The starting design was an antibody Fv modelled against a DUF1858 domain-containing protein from Clostridia, gripping a target loop and the helices beside it.

Target sequence: MVITKNTLMKDIVEFYPEAYEILARFGIKCLACDGMLNNTLEECAAFHKLDLEKLIKELKQLELPKTDKS

Starting design: VH: QVQLQESGPGLVKPSETLSLTCTVSGYSISEYSDWNWIRQPFGKGLEWMGYINSKDRTDFNPSLKNRVTISRDTSKNQFSLKLSSVTAADTAVYYCARPDQDSGLAYWGQGTTVTVSS VL: DIQMTQSPSSLSASVGDRVTITCRASQDIRKYLNWYQQKPGKAPKLLIYYTDDLQSGVPSRFSGSGSGTDYTFTISSLQPEDIATYFCQQVFNFPLTFGGGTKLEIK

The light chain surrounded target Tyr20 and the stretch from Lys29 to Ala32, largely with aromatic and aliphatic side chains, while the heavy chain reached target Asp34, Phe47 and His48. Numbering is sequential along each chain. All structures and outcomes here were computed, and none was confirmed by experiment.

The first design changed light tyrosine 32 to phenylalanine. This CDR-L1 tyrosine lay against target Tyr20, Lys29, Cys30 and Leu31 and hydrogen-bonded to the Ile28 backbone. Predicted binding was essentially unchanged, and the starting design remained the current lead. Phenylalanine kept the packing without the hydrogen bond, suggesting that the hydroxyl contributed little.

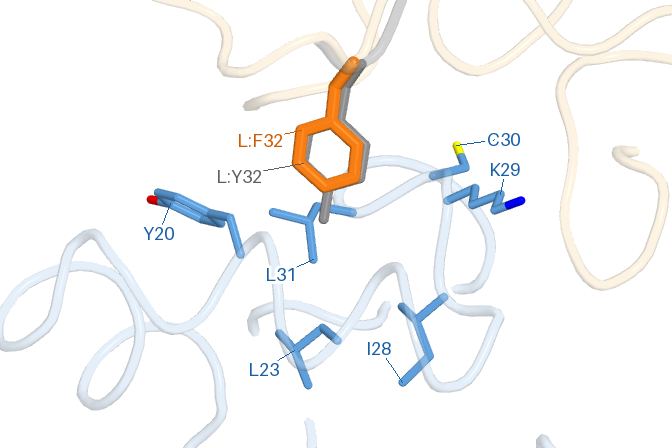
Light tyrosine 32 to phenylalanine near target Tyr20 and Ile28 to Leu31, with the old side chain gray, the new one orange and target residues blue. Here and below, any dashes link polar atoms that lie close in one sampled model; the text counts only contacts that most of the models share.

The next design combined light tyrosine 32 to leucine with heavy aspartate 34 to serine. The aspartate, in CDR-H1, touched target Asp34 and bonded to its backbone. The pair scored far above the start and became the current lead. Light Leu32 retained packing on target Tyr20, heavy Ser34 bonded to the target Cys33 backbone, and heavy Asn53 and Asp59 gained hydrogen bonds to target Gly35 and Asn38, respectively. Removing a carboxylate beside another may have relieved repulsion, but neither substitution can be credited alone.

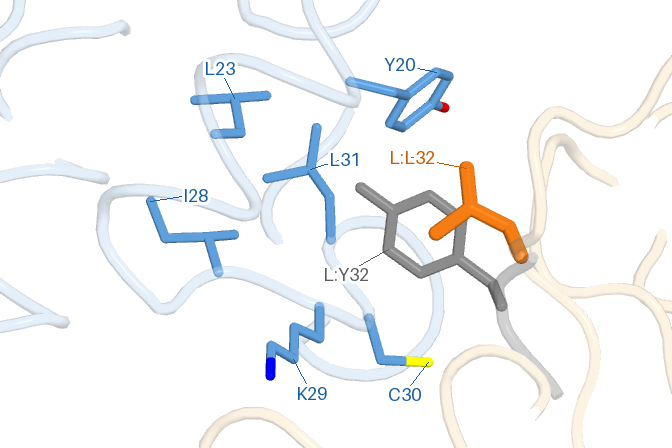
Light tyrosine 32 to leucine near target Tyr20 and Ile28 to Leu31.

Heavy aspartate 59 to leucine was then paired with heavy proline 99 to leucine. The aspartate supplied that bond to target Asn38, and the CDR-H3 proline rested on target Cys33. Predicted binding was greatly reduced. The complex could not be modelled reliably, so a lost polar partner, an altered loop shape or both could have been responsible.

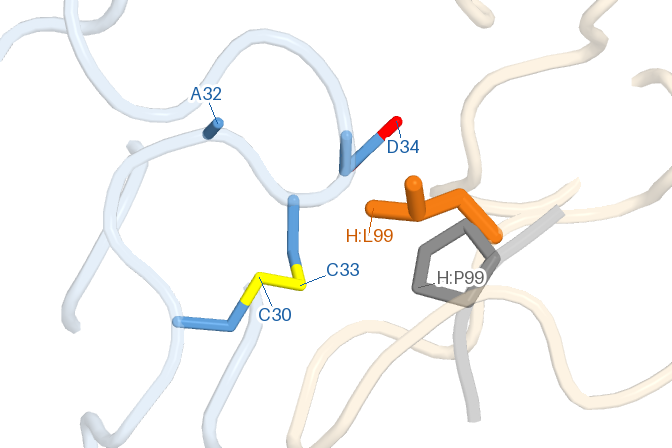
Heavy proline 99 to leucine beside target Cys30, Ala32, Cys33 and Asp34.

Heavy serine 34 to asparagine replaced the residue bonded to the target Cys33 backbone. This design scored far below the current lead. Asparagine bonded to the target Asp34 backbone instead and pressed against Gly35, while heavy Asn53 and Gln101 lost their bonds to the target backbone. The larger side chain probably displaced its neighbours.

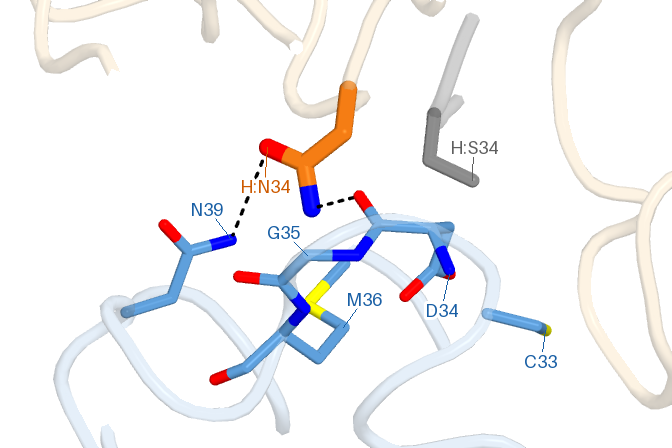
Heavy serine 34 to asparagine beside target Cys33, Asp34 and Gly35.

In CDR-L3, light valine 91 to arginine altered a contact with target Cys30. The substitution was expected to hurt badly. No dependable pose emerged, though a long, charged side chain would plausibly fit poorly in a compact nonpolar site.

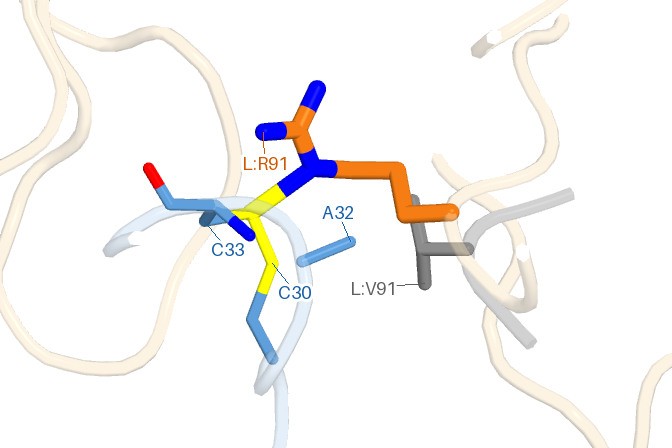
Light valine 91 to arginine near target Cys30, Ala32 and Cys33.

Further along that loop came light phenylalanine 94 to leucine, where the ring lay on target Ala32 and Leu37. Predicted binding improved, making this the current lead. Leucine kept both contacts. Elsewhere, heavy Tyr32 reached target Met36, light Arg30 reached target Glu21, and heavy Asp102 drew away from the like charge of target Asp34. A smaller hydrophobe may have let the Fv settle more comfortably.

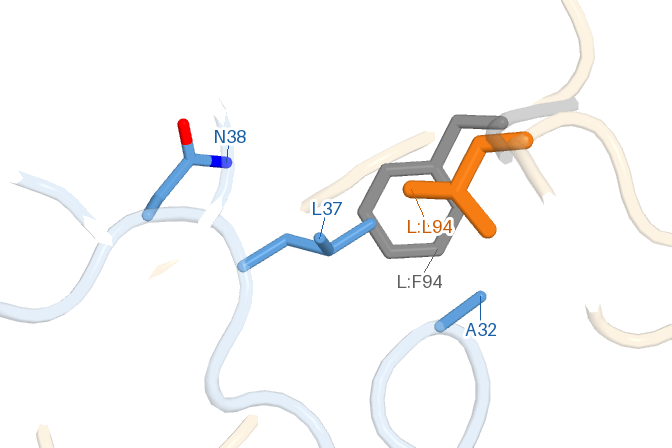
Light phenylalanine 94 to leucine beside target Ala32, Leu37 and Asn38.

Heavy aspartate 102 to glutamate lengthened a CDR-H3 residue that only grazed target Gly27 and Lys29. The design scored level with the current lead and was not kept. Glutamate was equally peripheral, which probably explains the indifference.

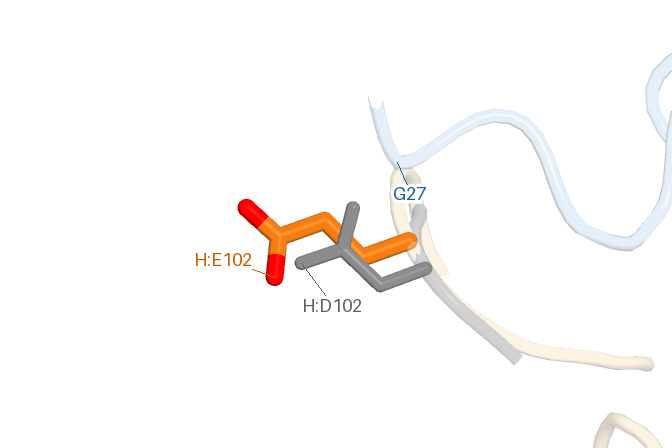
Heavy aspartate 102 to glutamate near target Gly27.

In CDR-H2, heavy asparagine 53 to arginine replaced a hydrogen-bond partner of target Asn39 and the Gly35 backbone. Predicted binding was reduced. Arginine preserved both bonds and added packing on Gly35, while light Arg30 slipped off target Glu21. The local contacts do not explain the decline, although extra bulk or positive charge might.

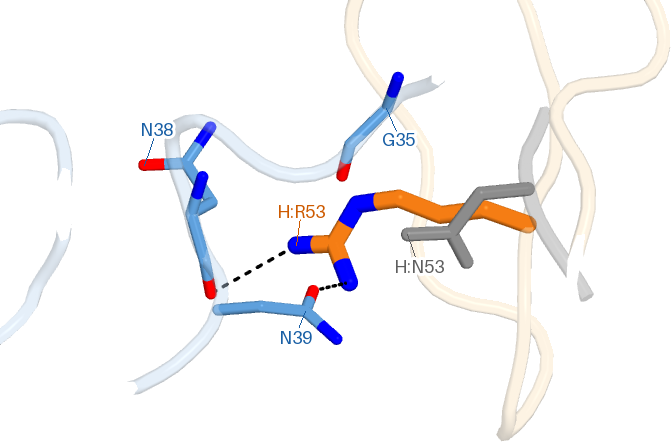
Heavy asparagine 53 to arginine beside target Gly35, Asn38 and Asn39.

Heavy asparagine 36 to arginine enlarged a CDR-H1 residue that scarcely reached target Cys33. It scored far below the current lead. Arginine packed on Cys33 and bonded to its backbone, but heavy Tyr32 left target Met36 and heavy Asn53 lost its bond to target Gly35. Accommodating the arginine apparently cost more than its contacts returned.

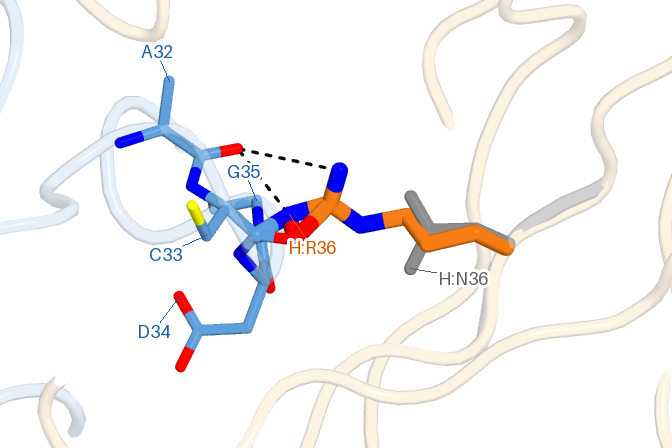
Heavy asparagine 36 to arginine near target Ala32 to Gly35, with the old binder laid onto the new pose.

Light leucine 96 to isoleucine rearranged a CDR-L3 side chain sitting on target Ala32 and Cys33. Predicted binding fell steeply. Isoleucine touched the same residues, and only the packing of light Arg30 on target Glu21 disappeared. The contacts hardly account for so large an effect; branching nearer the backbone may have suited the site poorly.

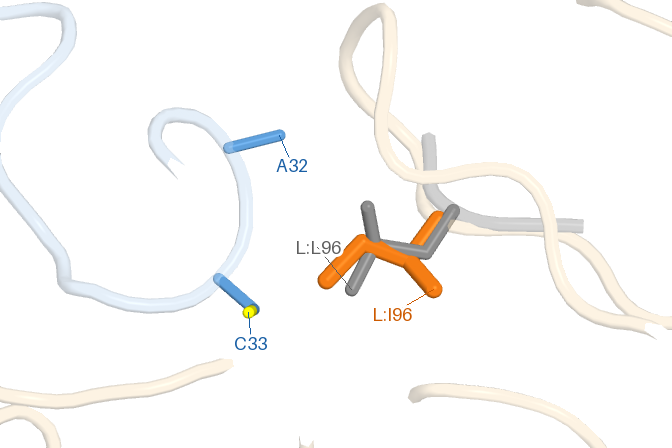
Light leucine 96 to isoleucine against target Ala32 and Cys33.

Heavy serine 34 to asparagine recurred, now alongside light Leu94, with the serine bonded to the target Cys33 backbone and touching Asp34. Again the design scored far below the current lead. Asparagine bonded to the backbone of target Asp34 and Gly35, while heavy Asn53 and Gln101 lost the same bonds as before. The repetition supported the inference that space here was tight.

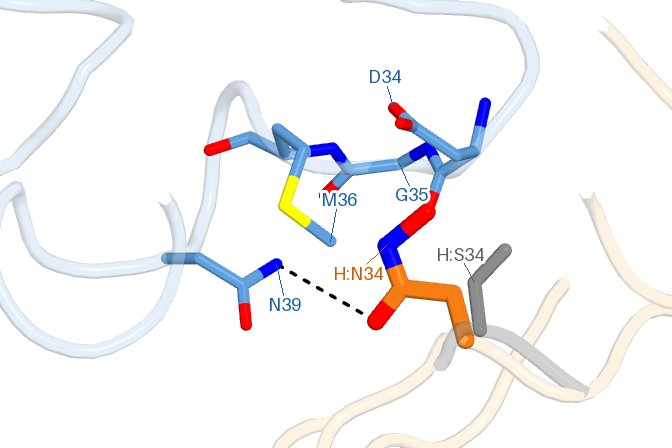
Heavy serine 34 to asparagine near target Asp34, Gly35, Met36 and Asn39, with the old binder laid onto the new pose.

Light tyrosine 49 to aspartate replaced a framework ring lying against target Lys29. This was expected to hurt considerably. Aspartate formed a salt bridge with the lysine, but heavy-chain contacts with target Cys33, Asn38 and Asn39 were lost. Lys29 already had light Asp53 as a charge partner, so a ring covering its aliphatic stem was probably more useful than another acid.

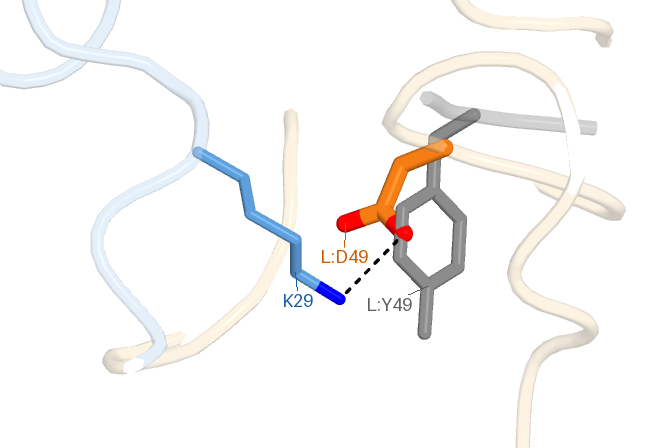
Light tyrosine 49 to aspartate beside target Lys29.

Another design joined heavy tyrosine 51 to leucine with light arginine 30 to histidine. The tyrosine touched target Gly35; the arginine lay along target Pro17, Glu18 and Glu21, bonding to the Pro17 backbone and forming a salt bridge with Glu21. Together they scored below the current lead. Leucine still touched Gly35, whereas histidine kept only packing on Pro17. The missing salt bridge was a plausible cause, though the substitutions were not tested separately.

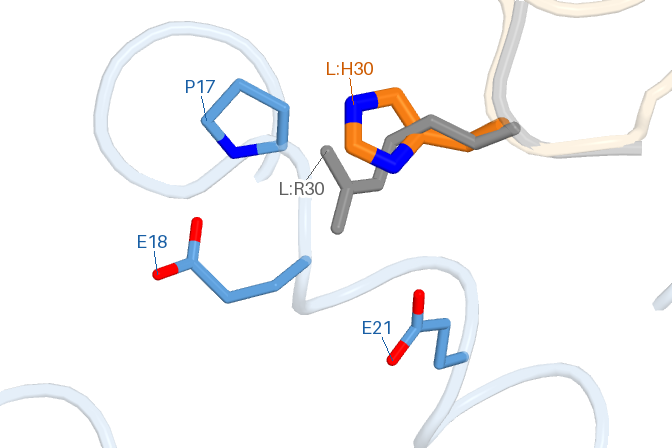
Light arginine 30 to histidine near target Pro17, Glu18 and Glu21.

Heavy asparagine 53 to aspartate revisited the partner of target Gly35 and Asn39. Predicted binding hardly moved, and the current lead stood. Aspartate made little contact, but heavy Tyr32 took over bonds to both residues and heavy Lys55 also bonded to Asn39, apparently compensating.

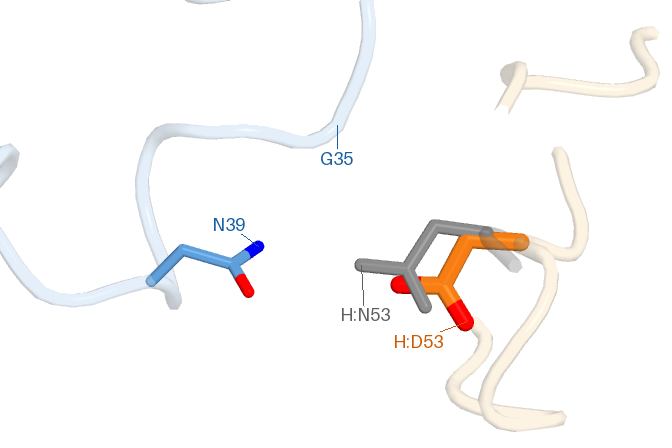
Heavy asparagine 53 to aspartate near target Gly35 and Asn39.

Heavy serine 34 to tyrosine and heavy asparagine 53 to histidine together replaced the side chains bonded to target Cys33, Gly35 and Asn39. Predicted binding was sharply reduced. Both rings packed on target Asp34, the tyrosine also on Cys33, but neither made hydrogen bonds to the target, and heavy Asp59 lost target Asn38. Crowding seemed likely, though the blame could not be divided.

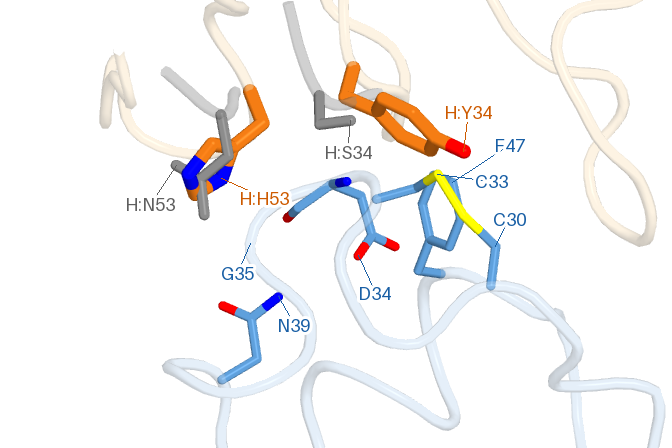
Heavy serine 34 to tyrosine and heavy asparagine 53 to histidine near target Cys33 to Gly35 and Asn39.

The best design overall carried heavy aspartate 34 to serine, light tyrosine 32 to leucine and light phenylalanine 94 to leucine. It scored far above the start, with a confidently predicted interface.

Best design: VH: QVQLQESGPGLVKPSETLSLTCTVSGYSISEYSSWNWIRQPFGKGLEWMGYINSKDRTDFNPSLKNRVTISRDTSKNQFSLKLSSVTAADTAVYYCARPDQDSGLAYWGQGTTVTVSS VL: DIQMTQSPSSLSASVGDRVTITCRASQDIRKLLNWYQQKPGKAPKLLIYYTDDLQSGVPSRFSGSGSGTDYTFTISSLQPEDIATYFCQQVFNLPLTFGGGTKLEIK

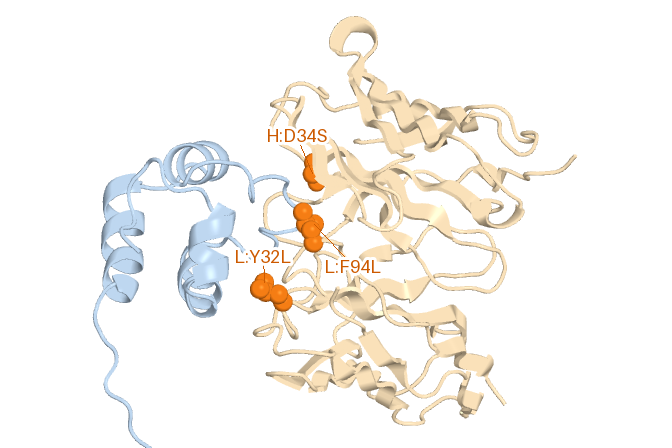
The whole final complex, with the target pale blue, the binder pale orange and the side chains that differ from the start as orange spheres.

For this target, the predictions favored a close fit around the loop from Lys29 to Asn39. Its Cys30, Ala32, Cys33 and Leu37 were best met by aliphatic residues: light Val91, Leu94 and, specifically, leucine at light 96. Target Lys29 suited the rings of light Tyr49 and Tyr50 plus the charge of light Asp53. On the adjoining helix, light Leu32 and Phe92 covered target Tyr20, and light Arg30 paired with target Glu21.

On the heavy side, the predictions favored a small serine at 34, asparagine or aspartate at 53, and retaining Pro99 and the polar contacts of Arg57 and Asp59 around target Asn38, Asn39 and Glu43. They argued against enlarging heavy 34, placing arginine at heavy 36, heavy 53 or light 91, and trading the light Tyr49 ring for an acid. A new hydrogen bond or salt bridge tended not to pay when established contacts elsewhere were lost.